# Side-chain swaps in a nanobody against the helicase RecG

The starting design was a 121-residue nanobody (VHH) modelled against the ATP-dependent DNA helicase RecG from Georgenia. The target sequence may represent just one domain of the protein. All structures and binding effects described here, however plausible, were computed and not measured.

Target sequence: MAEAPSRRRTRVVGVLVAVTYRPSGSPVGLVGRLTDGRTEVDLVWLGRREIPGIAPGRRLVAEGVVYTGGLRPTIFNPAYRLLREDS

Starting design: QVQLVETGGGLVQPGGSLRLSCTASHFFIIVSDMNWVRQAPGKGLEWLSSIDAINDTLTYADSVKGRFTISRDNAKNTLYLQMNSLQPDDTAVYFCARTLFPIGGGGKPYWGQGTQVTVSS

Here is the predicted structure of the unmutated complex.
């Protein structure tokens, strides 16, 4: 079998199209939906209510292990950097 | 699905200029590593220029430095190649290509059908 391990850290670049806080349920925390125009991944910062600069329209790079067991691919507590807003 | 469409090619005299365009559908070029490559008659692919998705770093092959400029218009989801001081050996089919930083890992590079540039007196 030639499949790569699914637990590898993954780097993604995209634009946040939604940022919501989930005070209860699973997952609990700030959720940012990141898209590259084709696919979406959720970024979840557990235990955070808000993070400066994390808002719809922001471009960012994120890194972490992608979990696929839920409704959408998800990275919990990603390493991230906000990118320039201009072209 | 993902689509890249190159335009702007044509016939130009030596020393002339052209601007190529590459319009992307079904993904955002602002969050993608984008490239220009060309293929001269009977030759393999030659990488020319890139803009990266993270730092917006521009890079160029030595053969085109100072003559070609890569840029993009994110509102139009369009990549450009400004080509100046064209010479007959710049004659080729020019392609734009996406090198992937896909959400969710792995993916394949994509490129368009290309646009013909012919430099002839």

Numbering is sequential along each chain, not an antibody scheme, and residues are the binder's unless assigned to the target.

All three binding loops (CDRs) met the target. In CDR1, Phe28 lay against target Asp36 and Gly37, with Val31 beside target Val13 and Gly14. In CDR2, Ile54 touched target Val13 and Val61, while Asn55 and Asp56 faced target arginines. In CDR3, Ile103 rested among target Val12, Leu34, Val41 and their neighbours.

## 1. Ala53 to Met and Ile103 to Val

Swapping Ala53 to Met and Ile103 to Val made predicted affinity fall sharply. Ala53 in CDR2 had hydrogen-bonded through its backbone to target Arg59, and Ile103 had covered the patch around target Val12. The variant could not be placed reliably. Crowding at 53 or reduced packing at 103 could have been responsible.

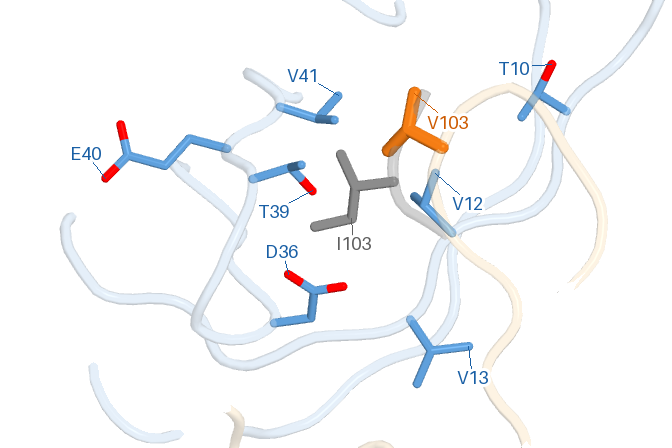
Ile103 to Val is shown near target Val12, Asp36 and Val41, with the old side chain gray, the new one orange and target residues blue. Each close-up shows one of several predicted models, with close polar atoms joined by dashes; some don't hold up in repeat predictions, and the text doesn't count them.

## 2. Phe27 to Asn and Asp56 to Ala

The variant with Phe27 to Asn and Asp56 to Ala ranked far worse than the start. Phe27 in CDR1 had only grazed target Asp36 and Gly37, whereas Asp56 had formed salt bridges with target Arg59 and Arg84. No dependable complex emerged, and the loss of the ring could not be separated from the loss of the charge.

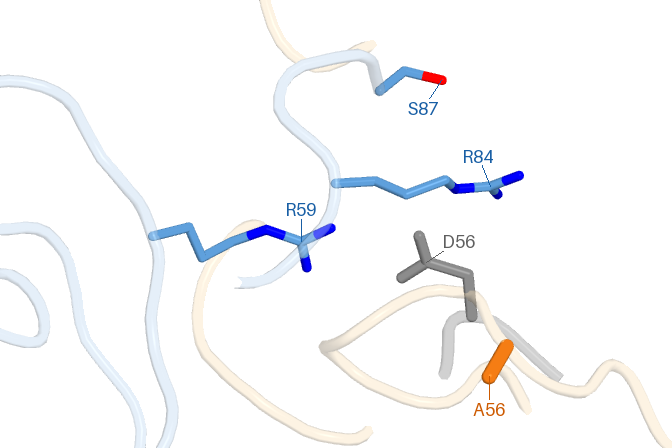
Asp56 to Ala is laid onto the earlier pose beside target Arg59, Arg84 and Ser87.

## 3. Pro102 to Thr

Pro102 to Thr was predicted to impair binding. This CDR3 proline had lightly brushed target Arg11, Val12 and Asp36, and the variant's placement was uncertain. Such faint contacts explained little, although replacing a rigid proline may have altered the loop's shape.

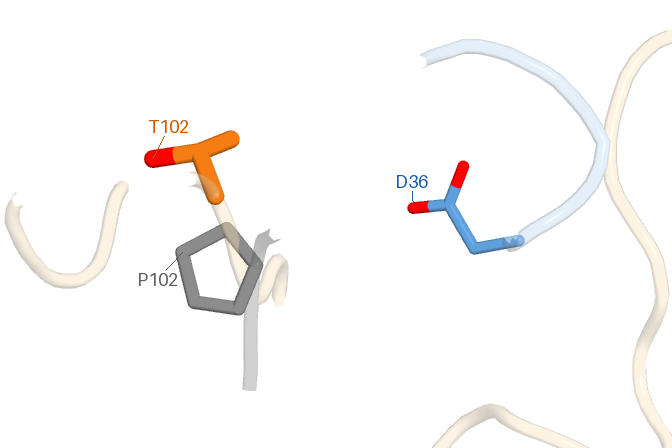
Pro102 to Thr is shown beside target Asp36.

## 4. Phe28 to Gln

With Phe28 to Gln, the nanobody was much less likely to bind, by the model. Phe28 had packed against target Asp36 and Gly37 and shared a backbone hydrogen bond with that aspartate. Glutamine could in principle keep the bond, so the lack of a convincing pose suggested that the flat ring helped seat CDR1.

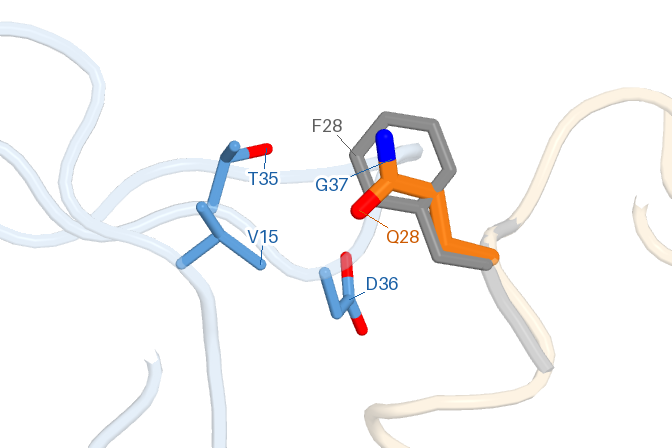
Phe28 to Gln is laid onto the earlier pose near target Val15, Asp36 and Gly37.

## 5. Val31 to Leu

Predicted affinity decreased greatly with Val31 to Leu. Valine had fitted against target Val13, Gly14, Asp36 and Arg59, but the variant had no clear bound arrangement. Leucine is also hydrophobic but is longer and branches differently, which suggested a tight limit on shape.

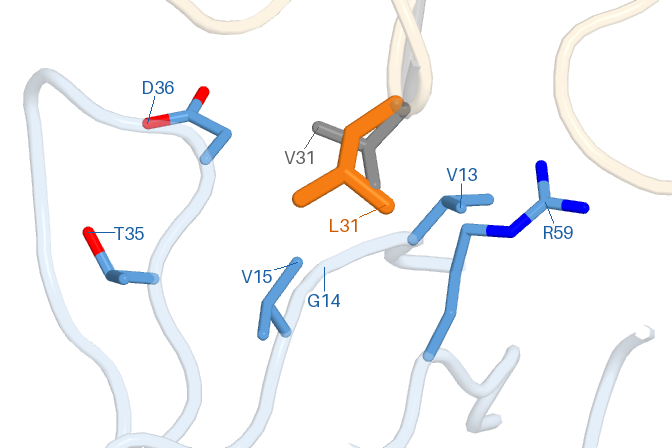
Val31 to Leu is laid onto the earlier pose among target Val13, Gly14, Asp36 and Arg59.

## 6. Ile54 to Gln

Ile54 to Gln ranked far worse. Isoleucine had made hydrophobic contact with target Val13 and Val61, and the variant could not be positioned with confidence. A polar amide probably gave up water here without finding hydrogen-bond partners on the valine side chains.

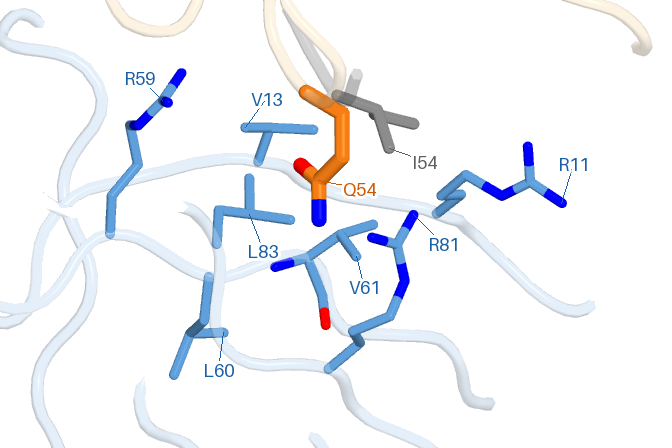
Ile54 to Gln is laid onto the earlier pose near target Val13, Val61 and Leu83.

## 7. Ile30 to Ser

Ile30 to Ser left predicted affinity about the same and was not kept. In CDR1, serine retained the backbone hydrogen bond to target Arg59 but lost the packing against it. Elsewhere, Arg98 gained a salt bridge with target Asp36, while Ala53 and Asp56 lost their links to target Arg59. The large side chain appeared dispensable.

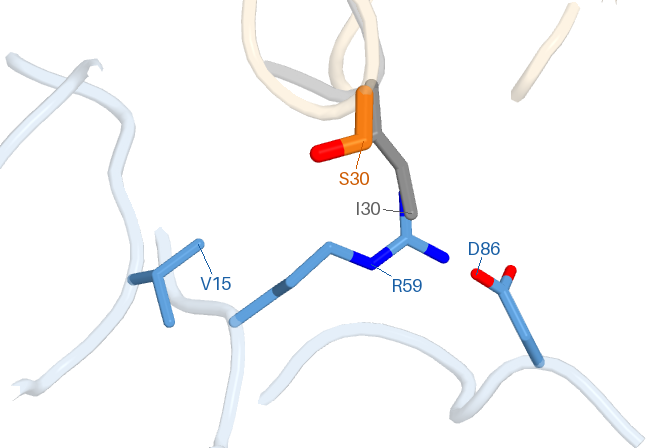
Ile30 to Ser is shown with target Val15, Arg59 and Asp86.

## 8. Ile103 to Phe

Ile103 to Phe ranked about level with the start and was set aside. The ring covered nearly the same surface as isoleucine, including target Val12, Leu34 and Val41, though no longer target Glu40. This patch seemed to accept either large hydrophobic side chain.

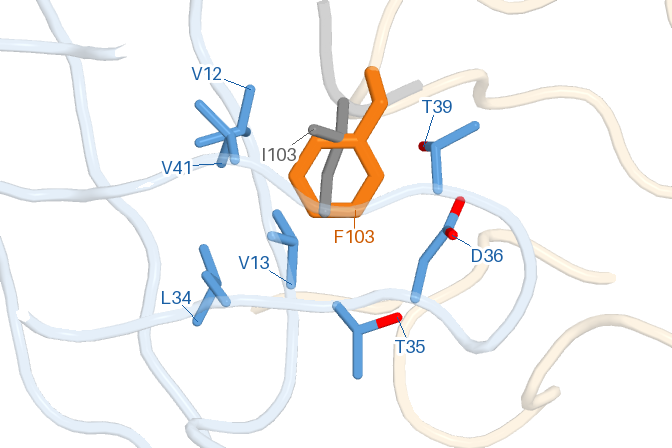
Ile103 to Phe is shown among target Val12, Leu34, Thr39 and Val41.

## 9. Tyr110 to Gln

Predicted affinity was essentially unchanged by Tyr110 to Gln, so the start remained the best design so far. The CDR3 tyrosine had hydrogen-bonded to target Arg38, while glutamine made no lasting contact, and Ile103 lost some packing. These losses may have been minor, or offset by a new salt bridge from Arg98 to target Asp36.

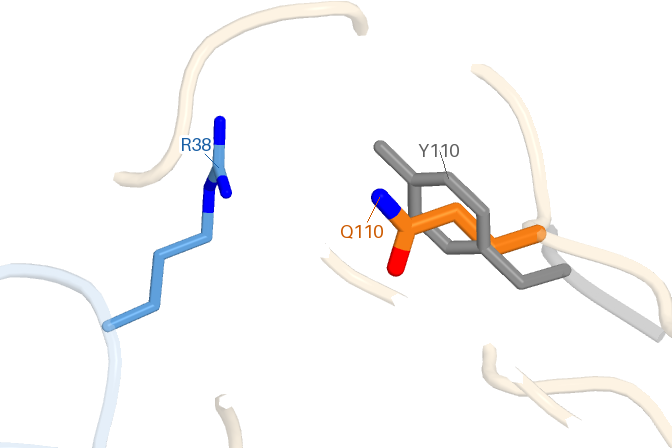
Tyr110 to Gln is shown beside target Arg38.

## 10. Asp56 to Trp

Asp56 to Trp was predicted to improve binding and gave the new best design so far. Salt bridges with target Arg59 and Arg84 gave way to packing against both arginines and target Glu85 and Asp86. Ile54 also gained a backbone hydrogen bond to target Arg59, while Asn55 lost its bond to target Arg81.

Exposed salt bridges often contribute little because water competes for the charges. A broad indole can instead lie along arginine side chains, and it probably suited this mixed-charge surface better.

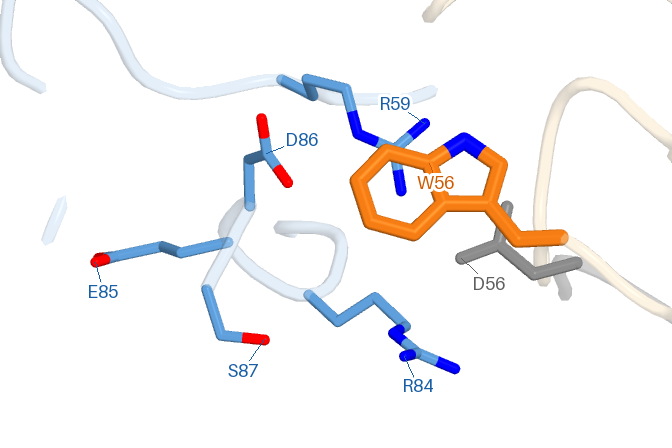
Asp56 to Trp is shown with target Arg59, Arg84, Glu85 and Asp86.

## 11. Asn55 to Glu

Predicted affinity rose with Asn55 to Glu, which was carried forward alongside Trp56. Asparagine had by then only skimmed target Arg81 and Arg84, whereas glutamate formed a salt bridge with target Arg81. Its extra reach and negative charge likely explained the gain.

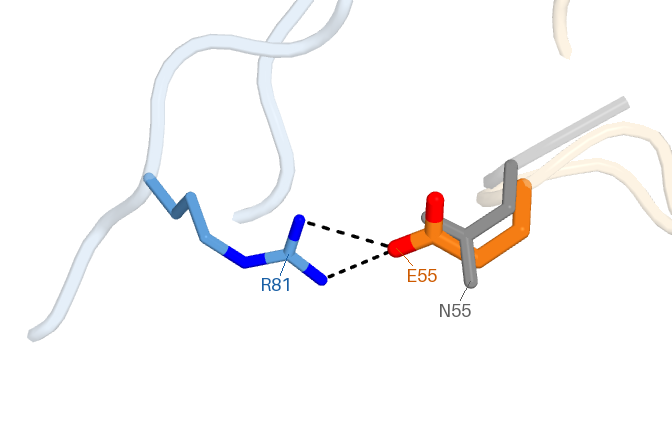
Asn55 to Glu is shown beside target Arg81.

## 12. Trp56 to Asp

Returning Trp56 to Asp ranked far worse than the best design so far. The salt bridges with target Arg59 and Arg84 reappeared, but the ring's packing vanished, as did Ile54's contact with target Leu83. Arg72 also came near the like-charged target Arg59. The aromatic residue was thus favored with either Asn or Glu next door.

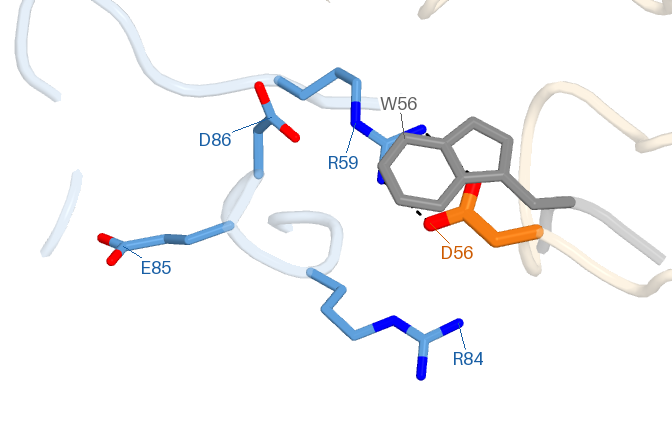
Trp56 to Asp is shown with target Arg59, Arg84, Glu85 and Asp86.

## 13. Ile54 to Phe

Ile54 to Phe made the nanobody far less likely to bind, by the model. Isoleucine had been nestled against target Val13 and Leu83, and no trustworthy pose was found with the ring. Together with the glutamine variant, this suggested that the site needed a particular size and shape as well as hydrophobicity.

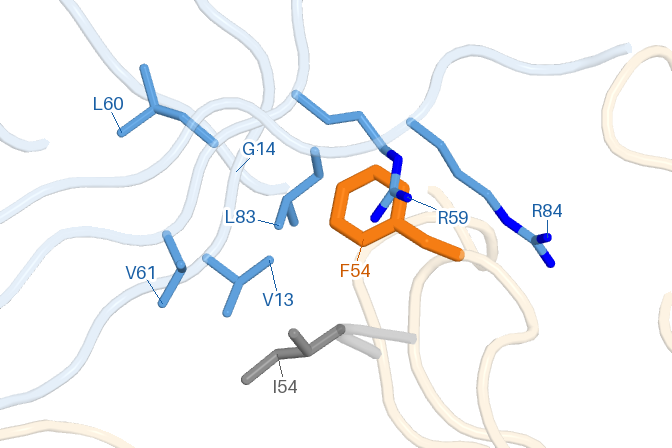
Ile54 to Phe is laid onto the earlier pose near target Val13, Val61 and Leu83.

## 14. Trp56 to Asp and Pro102 to Gly

Combining Trp56 to Asp with Pro102 to Gly made predicted affinity fall steeply. Aspartate replaced the broad packing with a salt bridge to target Arg59. Gly102, like proline, made only glancing contact, although Ile103 gained a backbone hydrogen bond to target Asp36. Since Trp56 to Asp had ranked far worse alone, it could account for this result.

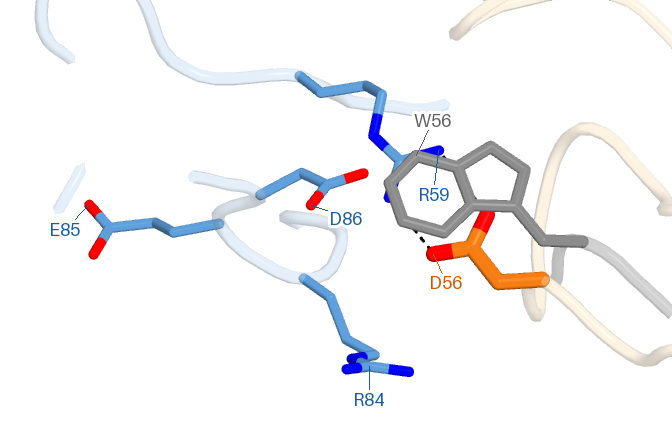
Trp56 to Asp is shown near target Arg59, Arg84, Glu85 and Asp86.

## 15. Ile30 to Ala and Pro102 to Phe

Ile30 to Ala with Pro102 to Phe ranked about the same, and neither swap was kept. Alanine preserved the backbone bond to target Arg59 without the packing. Where proline had just grazed target Arg11, Phe102 spread over target Val12, Leu34, Val41 and nearby residues. The swaps may have cancelled out, or each may have mattered little.

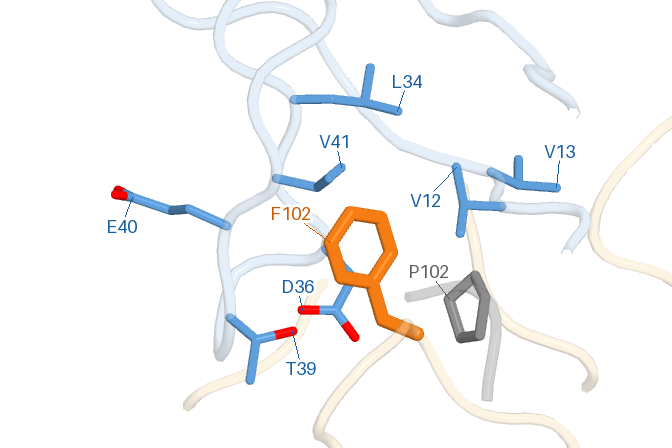
Pro102 to Phe is shown among target Val12, Val13, Leu34 and Val41.

## 16. Val31 to Ile and Pro102 to Leu

Val31 to Ile and Pro102 to Leu together were predicted to impair binding severely. Val31 had sat against target Val13 and Gly14, Pro102 had hardly engaged the target, and the variant's bound position was unresolved. Crowding at 31 would match the earlier leucine result there, but neither swap was tested alone.

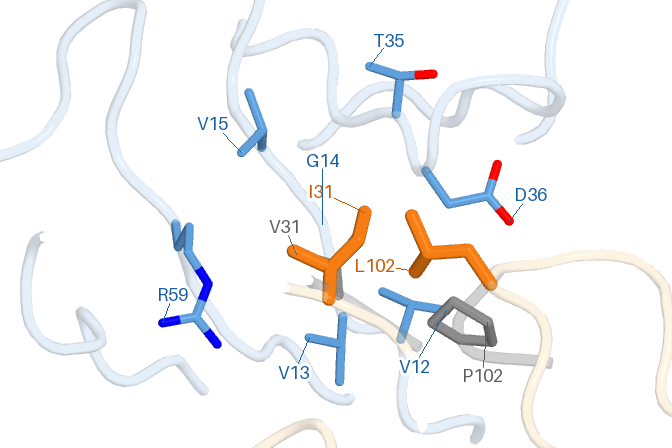
Val31 to Ile and Pro102 to Leu are shown near target Val13, Gly14, Asp36 and Arg59.

## 17. Leu100 to Gly and Pro102 to Gly

With Leu100 to Gly and Pro102 to Gly, predicted affinity increased greatly, and both swaps joined the best design so far. Position 100 made no stable target contact before or after. Gly102, however, replaced proline's faint touch on target Arg11 with a backbone-to-backbone hydrogen bond to target Val13. Phe101 gained packing against target Arg11 and Val13, and Ile103 gained a backbone bond to target Asp36, which lost its salt bridge with Arg98.

Glycine has the backbone NH that proline lacks and allows unusual backbone angles, so the pair probably let CDR3 settle against the target strand. Gly102 had not made this bond in variant 14, which carried Leu100 and Asp56, and neither glycine could take sole credit.

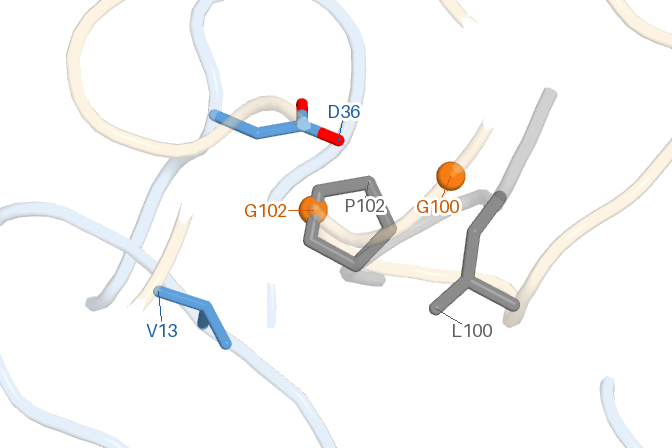
Leu100 to Gly and Pro102 to Gly are shown with target Val13 and Asp36.

## 18. Ile103 to His

Ile103 to His ranked worse. Isoleucine had covered the patch including target Val12, Leu34 and Val41, with backbone bonds to target Asp36 and Arg38. Histidine retained only the contact with target Val12, and Gly102 lost its bond to target Val13. Because phenylalanine had been tolerated earlier, polarity was a likelier cause than bulk, though the loop had since changed.

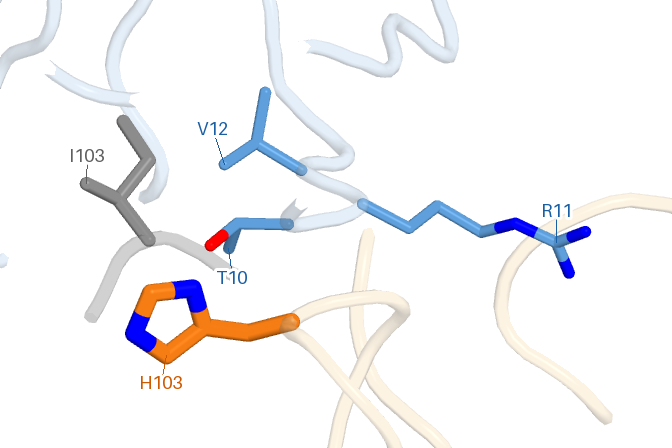
Ile103 to His is shown near target Thr10, Arg11 and Val12, with the old binder laid onto the new pose.

## 19. Phe27 to Tyr

Predicted affinity fell sharply with Phe27 to Tyr. Both rings only brushed the target loop at Asp36 and Gly37, so local contacts did not explain the result. In CDR3, however, Phe101 lost its packing and Gly102 its bond to target Val13. The added hydroxyl may have disturbed how the binder's loops supported each other.

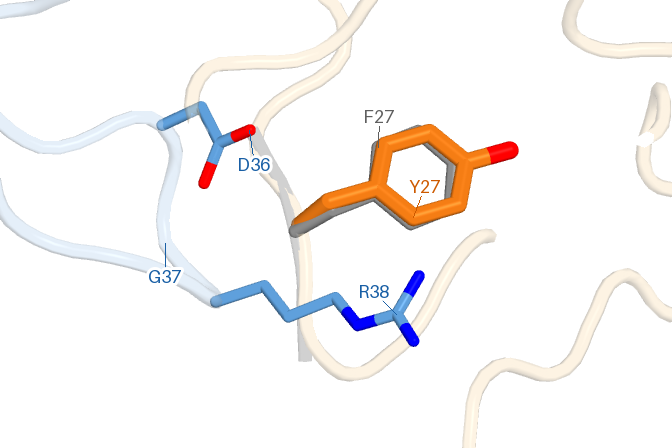
Phe27 to Tyr is shown beside target Asp36, Gly37 and Arg38.

## The final design and what the target wants

Variant 17 was the best overall and ranked far better than the start, with a confidently predicted interface. It carried Asn55 to Glu, Asp56 to Trp, Leu100 to Gly and Pro102 to Gly.

Final design: QVQLVETGGGLVQPGGSLRLSCTASHFFIIVSDMNWVRQAPGKGLEWLSSIDAIEWTLTYADSVKGRFTISRDNAKNTLYLQMNSLQPDDTAVYFCARTGFGIGGGGKPYWGQGTQVTVSS

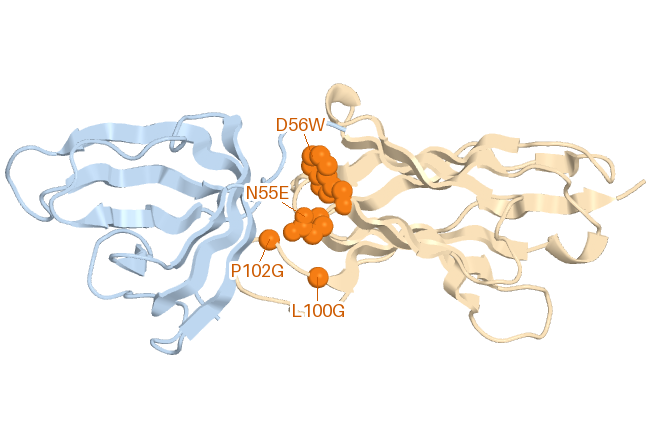
The whole final complex is shown with the target pale blue, the binder pale orange and the side chains that differ from the start as orange spheres.

In CDR1, the predictions favored Phe28 against target Asp36 and Gly37, and a compact Val31 beside target Val13 and Gly14. In CDR2, they favored aliphatic Ile54 against target Val13 and Leu83, acidic Glu55 reaching target Arg81, and aromatic Trp56 across target Arg59 and Arg84. In CDR3, they favored glycines at 100 and 102 together, with Phe101 and the backbone meeting target Val13, and a large hydrophobic residue at 103. Positions 30 and 110 tolerated the swaps tried.

The predictions argued against polar replacements at 28, 54 and 103, extra bulk at 31 or 54, aspartate at 56 and threonine at 102. They also favored leaving Phe27 alone, despite how little of the target it touched.